The nanobody covers a mostly helical surface of a DUF4936 domain-containing protein from Betaproteobacteria. One helix offers a small hydrophobic patch between an aspartate and a lysine, and a neighboring stretch presents a glutamine and a histidine flanked by glycines, which leave the backbone accessible.

Target sequence: MPADDSSLKHYFIYYRIRDGVDVDDAHASVRNMQLALGKMTGVVGRLFVRDHEDTTWMEVYDGVADTGAFEQALREGVGQHGLEGIIQPGSARHMECFVECV

Starting nanobody: QVQLQESGGGLVQPGGSLRLSCAASGFTSDVYVMSWVRQAPGEGREWVSSINLKSGSRYYDDSVKGRFTIARDNVKNTLYLLMDSLKSDDTAVYYCTTFVDDDNGEPYGYVWGQGTQVTVSS

Co-folded model of the target and the binder:
Amino acid sequence: MPADDSSLKHYFIYYRIRDGVDVDDAHASVRNMQLALGKMTGVVGRLFVRDHEDTTWMEVYDGVADTGAFEQALREGVGQHGLEGIIQPGSARHMECFVECV
Amino acid sequence: QVQLQESGGGLVQPGGSLRLSCAASGFTSDVYVMSWVRQAPGEGREWVSSINLKSGSRYYDDSVKGRFTIARDNVKNTLYLLMDSLKSDDTAVYYCTTFVDDDNGEPYGYVWGQGTQVTVSS
């Protein structure tokens, strides 16, 4: 099951943040979850905001080999860090998983 | 080293109220958020509420917003969940949880209490 870089999985999670949320607190909550996730899995997360529209955020996790373990740790982190609470009502964390094109 | 102990659960009628407590010991300075998570029989764990320990900001799942209140007693180092207007759907084991950073080489991870049962039935 060892794989070259082209077979690793890359996760893109995007969502809209809730109106009226404290943006600095929401940012810290996601970054703290990403720190915890990195310590548990070795996968370093990044956080982006849409270029000219600041309510859409994207988490990026590159180079994931053990996708089952990573996805379980991510689910736990989302719940334990309360990340569902910062998302616009009626919306969700949309997860897309890709591999690099060869 | 960090230990969490929940209490305050019990049997209550619909529309009733309960206050859950989470006593923390061995607390480190790197704990950022504490959360309540619940699990009903045969279901996965469901996030309920969180509090940011630095800012005091409070977050709730939409299903409990307006009915539940998360609070912290700084003197007792205790986290509370005040539950009002309870419904049968609220029946679950309630856990408090946090992440303990492995700063200075202490290999902590997520810490969970043992849980406290809340049962809402007539």

Nothing here has been assayed: the structures and all effects on binding are model predictions. Numbering is sequential along each chain, not by an antibody scheme. Each mutant is built on and compared with the working design, meaning the best so far. Substituted residues are the binder's, and the residues they touch are the target's.

Start with Tyr59→Trp + Tyr110→Ser. Tyr59 in CDR2 lies against Val21, Asp25, Gly85 and Ile86 and hydrogen-bonds to Asp25. Tyr110 in CDR3 rests on Met40, Gln80 and His81, hydrogen-bonding to the histidine. The result is a large predicted loss. The model cannot place this mutant reliably, perhaps because two broad aromatic contacts are disturbed at once.

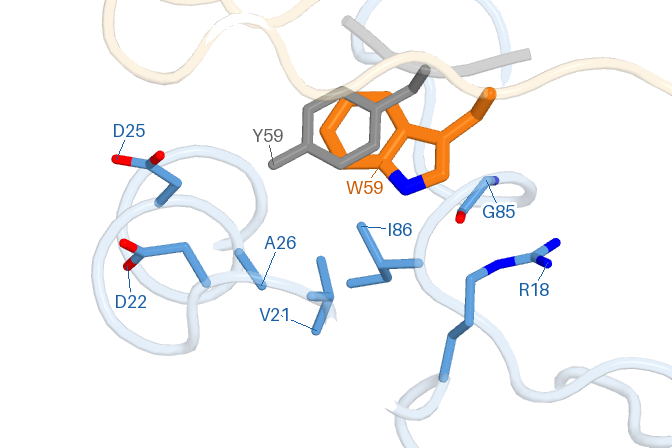
Tyr59→Trp, with the old side chain gray, the new one orange and target residues, including Val21, Asp25 and Ile86, blue. In every panel, a dashed line is a polar contact in that particular model; the description keeps to bonds found in a majority of the models.

In Ser50→Thr + Asp102→Thr, the CDR2 serine only grazes Gln80, His81 and Gly82, and the CDR3 aspartate has no consistent partner. Predicted binding is essentially unchanged, so the starting design stays. Thr50 leans on Gly82 and Thr102 brushes Lys39, while binder Tyr110 loses Met40; these small differences may cancel.

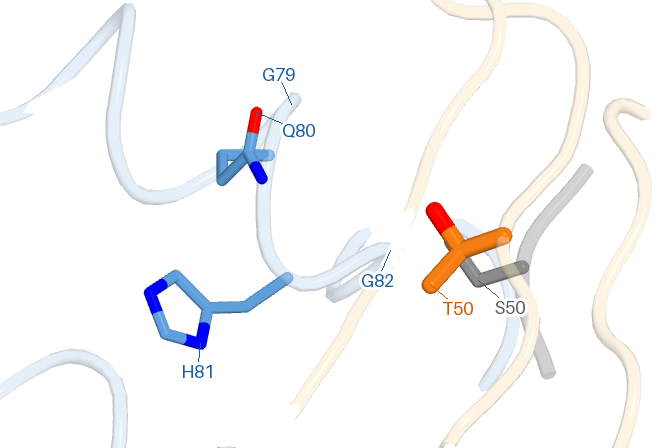
Ser50→Thr beside target Gly79 through Gly82.

Ser35→Leu + Asp101→Gln alters CDR1's hydrogen bond to the Gln80 backbone and CDR3's salt bridge with Lys39. This is expected to hurt badly. No dependable binding mode emerges, plausibly because leucine has no hydroxyl and glutamine no charge.

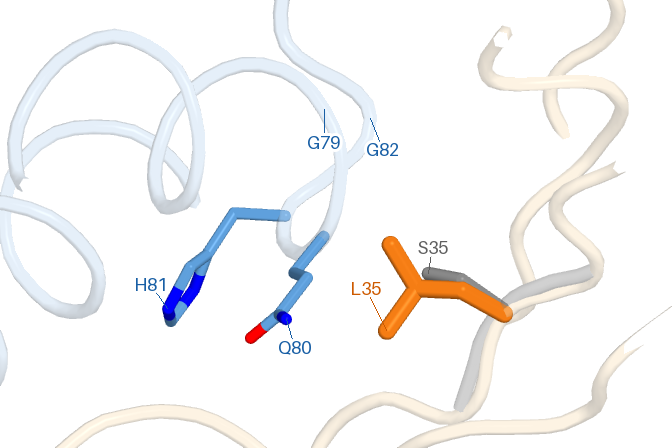
Ser35→Leu near target Gln80 and His81.

Thr98→Phe + Asp102→Tyr puts two aromatics in CDR3, where Thr98 just reaches Gln80 and Asp102 holds nothing steadily. By the model, the mutant is less likely to bind. Its placement is uncertain, and the old contacts do not explain the loss.

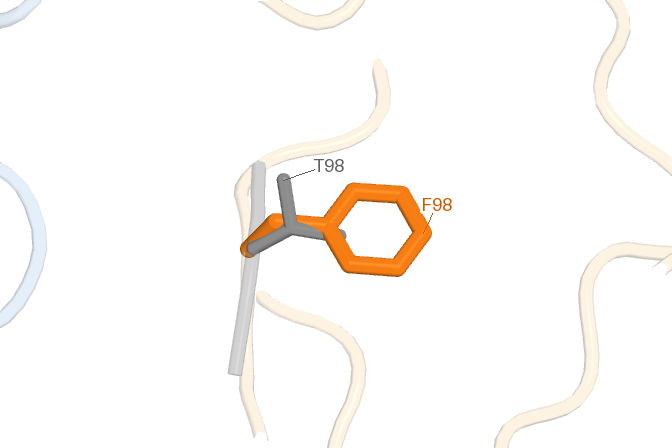
Thr98→Phe, with no target residue near enough to draw.

Tyr59→Phe + Phe99→Val removes the hydroxyl from Asp25's tyrosine partner and shrinks a CDR3 residue that sits on Ala36 and Met40. A much weaker binder is expected. The complex is poorly defined, and either the missing hydrogen bond or reduced hydrophobic coverage could be responsible.

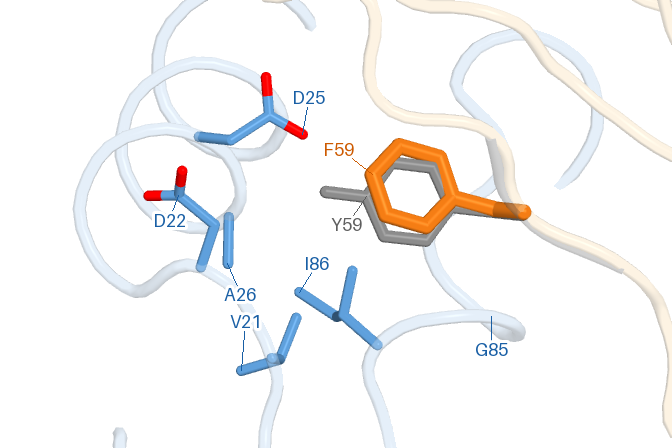
Tyr59→Phe with target Val21, Asp25 and Ile86.

Next is Val33→Thr + Asp103→Met. Val33 in CDR1 presses against His81, while Asp103 in CDR3 skims Lys39. The predicted loss is large. There is no trustworthy structure, but threonine is about valine's size, so added polarity against the histidine ring is one suspect.

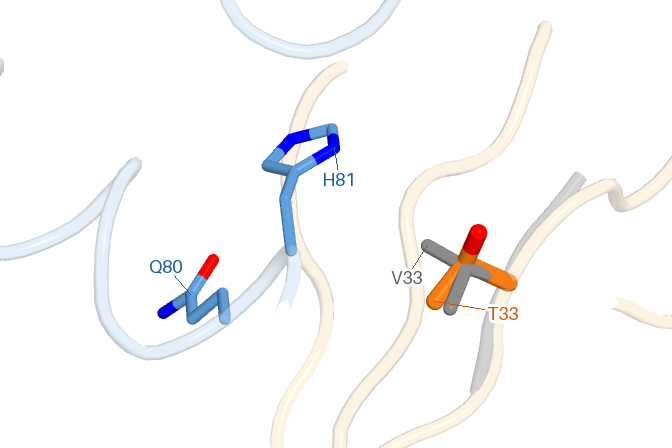
Val33→Thr next to target Gln80 and His81.

Lys54→Arg + Phe99→Tyr changes a CDR2 lysine with no stable contact and the ring covering Ala36 and Met40. The model rates this mutant far less likely to bind. It settles on no clear arrangement; a hydroxyl may be poorly tolerated on that nonpolar patch.

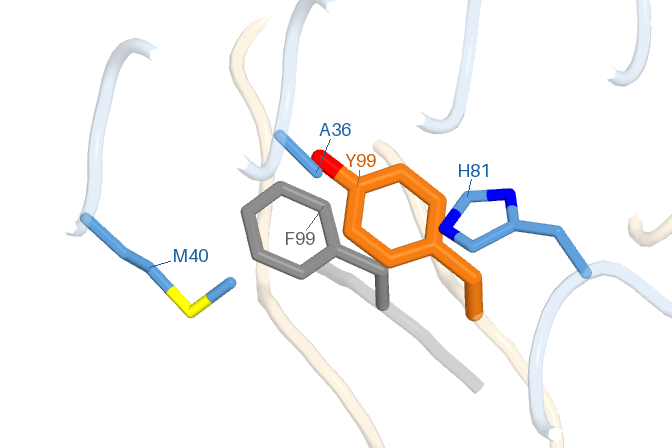
Phe99→Tyr with target Ala36, Met40 and His81.

With Tyr32→Ile + Ser55→Asn, the contacts in question are the CDR1 tyrosine's with Asn32 and the CDR2 serine's hydrogen bond to Asp25. The pair is expected to help, and this becomes the working design. Ile32 meets Ala28, Asn55 has no steady partner, and the nanobody shifts. Its framework Trp47 leaves target Gly82, Glu84 and Gly85 to join binder Val37 against Gln80, and binder Ser50 hydrogen-bonds to the Gly79 backbone. A smaller residue at 32 may permit this reseating, though neither substitution is tested alone.

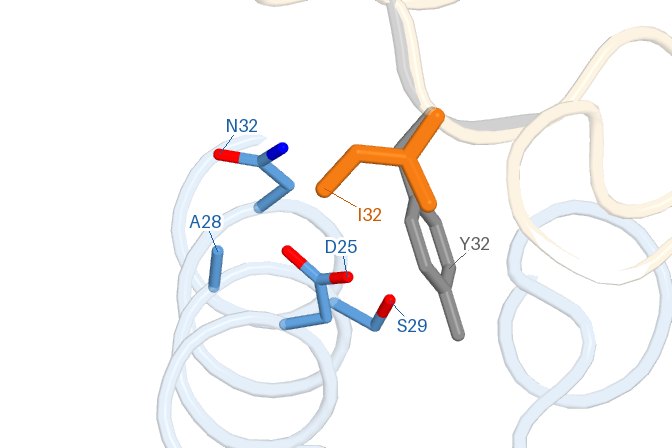
Tyr32→Ile near target Ala28 and Asn32.

On that background comes Ser35→Tyr + Tyr110→Phe. Ser35 nestles against Gln80 and bonds to its backbone; Tyr110 now touches Ala36 and hydrogen-bonds to Gln80 and His81. A steep predicted loss follows. With no reliable complex to inspect, crowding at 35 and the missing hydroxyl at 110 are both plausible causes.

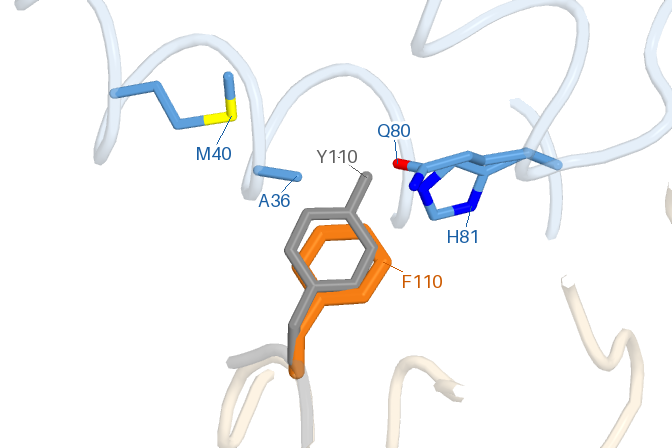
Tyr110→Phe with target Ala36, Gln80 and His81.

Ile32→Tyr + Asn52→Arg replaces the isoleucine on Ala28 and a CDR2 asparagine that no longer holds Asp25 since the shift. This is expected to be a weaker binder. Arg52 forms a salt bridge with Asp25 and a hydrogen bond to Ser29, but Tyr32 returns to Asn32, the nanobody moves again, and its Tyr110 loses the bond to Gln80. The movement may cost more than the arginine supplies.

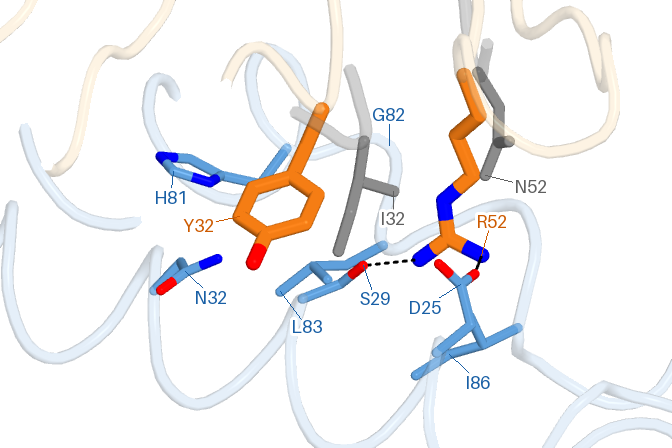
Ile32→Tyr + Asn52→Arg facing target Asp25, Ser29 and Asn32.

In Phe99→Tyr + Asp101→Leu, the phenylalanine being replaced now contacts Asn32, Ala36 and His81, and the aspartate only brushes Asn32. The combination is expected to hurt. Its docking is unresolved, and the extra hydroxyl at 99 is again a possible reason.

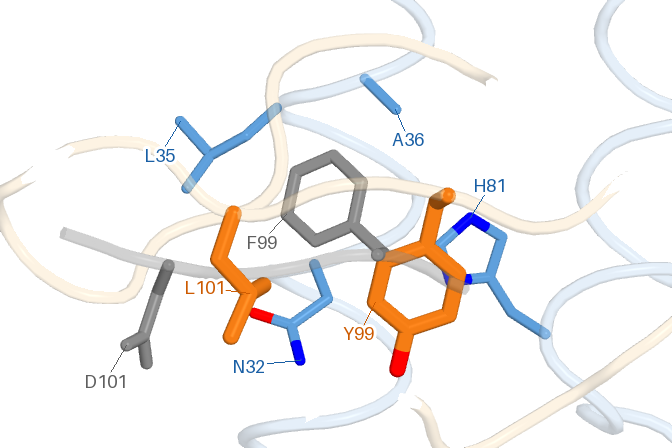
Phe99→Tyr + Asp101→Leu near target Asn32, Ala36 and His81.

Phe99→Leu + Tyr108→Asp exchanges that same ring and a CDR3 tyrosine that lies on Leu35 and bonds to Lys39 through its own backbone. Binding becomes much less likely, by the model. No convincing complex forms, perhaps because two rings leave the hydrophobic patch and a charge arrives.

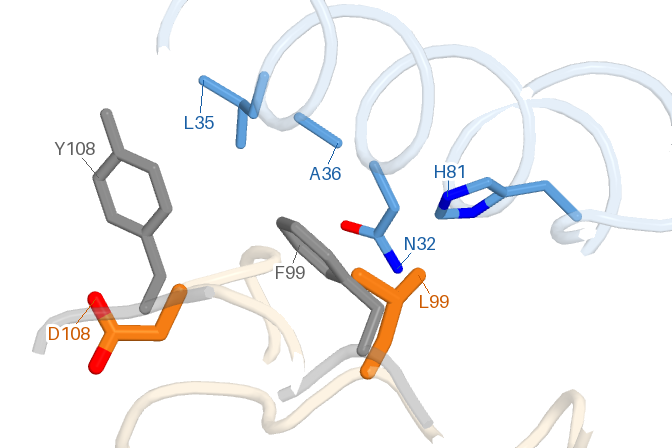
Phe99→Leu + Tyr108→Asp with target Leu35, Ala36 and His81.

Ile32→Ala + Phe99→Tyr trims the side chain on Ala28 and adds a hydroxyl to the ring beside Ala36 and His81. The outcome is a heavy predicted loss. The geometry is uncertain, but the drop exceeds that of Phe99→Tyr + Asp101→Leu, hinting that alanine is too small at 32.

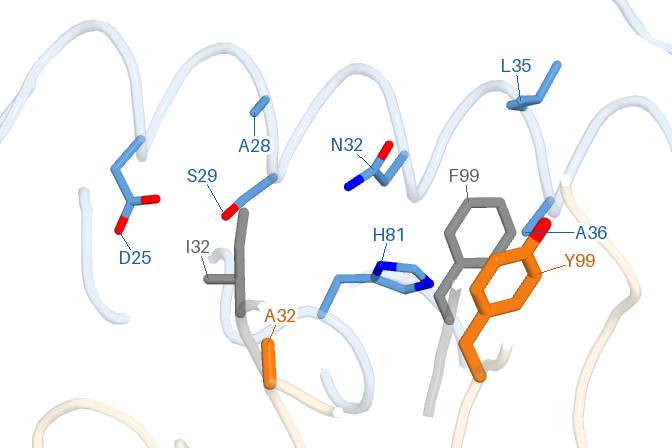
Ile32→Ala + Phe99→Tyr along target Ala28, Asn32 and Ala36.

Tyr108→Lys + Tyr110→Ala swaps the tyrosine on Leu35 and the one spanning Ala36, Gln80 and His81. A far weaker binder is expected. The model finds no firm placement; lost aromatic packing is a likely cause, and lysine might also repel target Lys39.

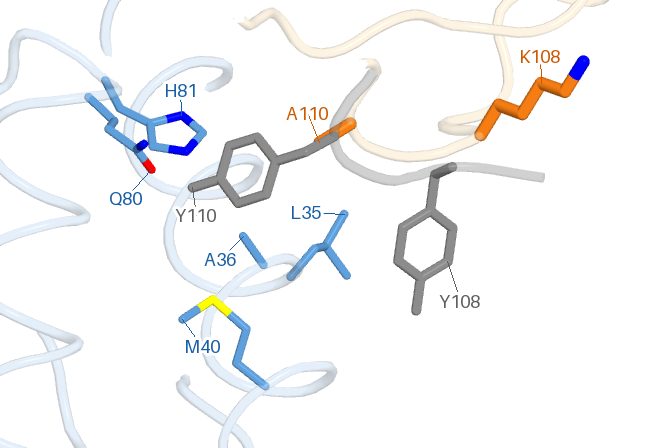
Tyr108→Lys + Tyr110→Ala with target Leu35, Gln80 and His81.

Asp101→Gln + Tyr110→Gln involves the marginal Asn32 contact and the tyrosine bonded to Gln80 and His81. It is expected to hurt greatly. The new contacts cannot be read with confidence, but glutamine, though able to hydrogen-bond, probably cannot replace the ring's surface.

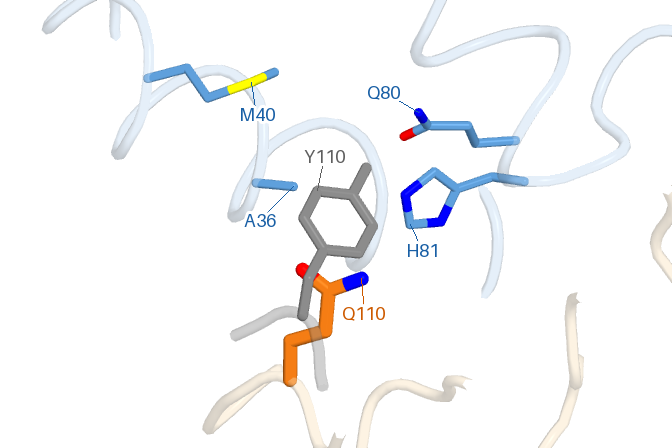
Tyr110→Gln beside target Ala36, Gln80 and His81.

Ser50→Asn + Tyr59→Ser acts where CDR2 meets the target's glycines: Ser50 bonds to the Gly79 backbone, and Tyr59 now covers Gly82 and Gly85. This gives a large predicted loss. No orientation is well supported. Asparagine may be too long for the backbone bond, and serine too small to cover the glycines.

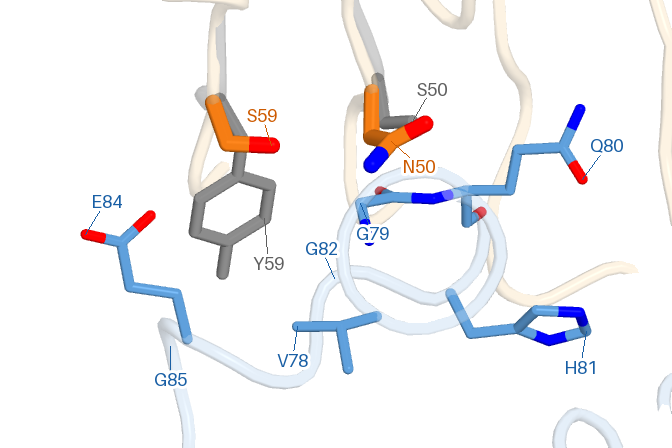
Ser50→Asn + Tyr59→Ser over target Gly79, Gly82 and Gly85.

Ile32→Tyr + Val33→Ala changes the CDR1 neighbors touching Ala28 and His81, respectively. The model makes this mutant far less likely to bind. Its position is undetermined; tyrosine may oppose the shifted seating while alanine falls short of the histidine.

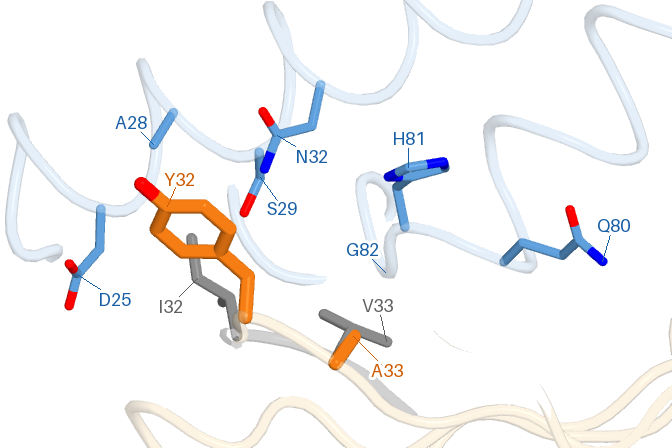
Ile32→Tyr + Val33→Ala near target Ala28, Asn32 and His81.

Ile32→Tyr + Ser57→Gly pairs the same change at the Ala28 contact with one at a CDR2 serine lacking a regular partner. Weaker binding is expected. The modelled complex is unreliable, but all three mutants restoring Tyr32 fare worse, which points toward the tyrosine.

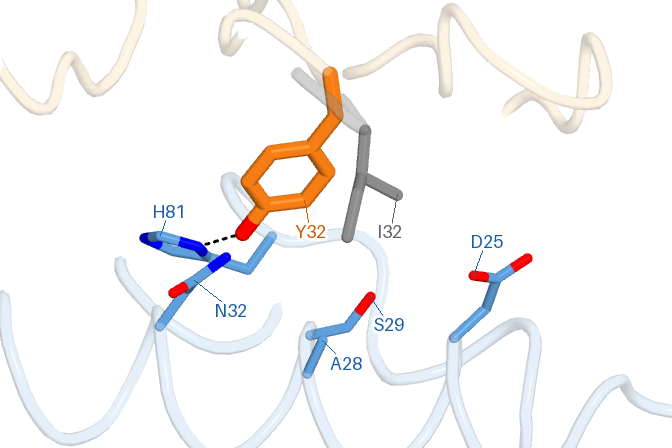
Ile32→Tyr with target Ala28, Ser29 and Asn32.

Asp30→Gly + Asn52→Arg changes a CDR1 and a CDR2 residue, neither in steady contact with the target. The predicted gain is large, and both substitutions are kept. Arg52 forms a salt bridge with Asp25 and hydrogen-bonds to Ser29 and the backbones of His81 and Gly82, while binder Lys54 gains a salt bridge to Asp22. Arginine's long, multi-donor side chain seems suited to linking the two target segments. Since it accompanied a loss alongside Tyr32, any benefit may depend on Ile32. Gly30 has no lasting contact, but an indirect contribution cannot be excluded.

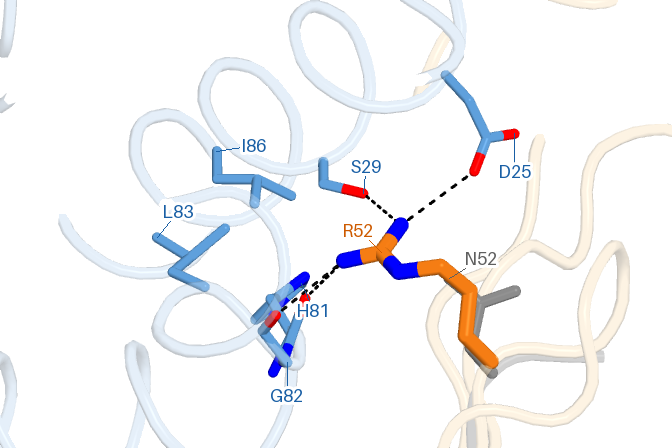
Asn52→Arg among target Asp25, Ser29, His81 and Gly82.

The best design overall is therefore Asp30→Gly + Tyr32→Ile + Asn52→Arg + Ser55→Asn. It has a confidently modelled interface and is expected to be a much stronger binder than the start.

Final sequence: QVQLQESGGGLVQPGGSLRLSCAASGFTSGVIVMSWVRQAPGEGREWVSSIRLKNGSRYYDDSVKGRFTIARDNVKNTLYLLMDSLKSDDTAVYYCTTFVDDDNGEPYGYVWGQGTQVTVSS

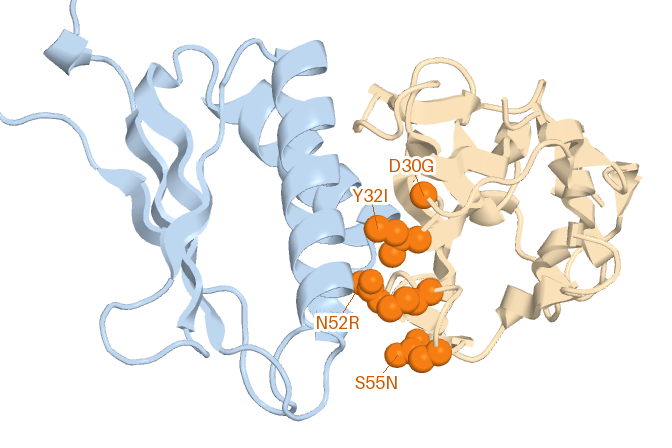
The whole final complex, with the target pale blue, the binder pale orange and side chains that differ from the start as orange spheres.

For this target, the predictions favor a binder that surrounds Gln80 and His81. Binder Val33, Val37, Trp47 and Tyr110 supply the packing, and small serines at 35 and 50 hydrogen-bond to the exposed backbone. Aromatics are preferred on either side: Phe99 over target Leu35 and Ala36, Tyr108 beside Lys39, and Tyr59 across Gly82 and Gly85. A medium aliphatic residue at 32 suits target Ala28 and, in that setting, positive side chains at 52 and 54 complement Asp25 and Asp22.

The predictions disfavor bulk at binder position 35, tyrosine or alanine at 32, a smaller or more polar residue at 33, and every tested replacement of the rings at 59, 99, 108 and 110, even one that only adds or removes a hydroxyl. All substitutions come in pairs, so these single-position preferences remain inferences.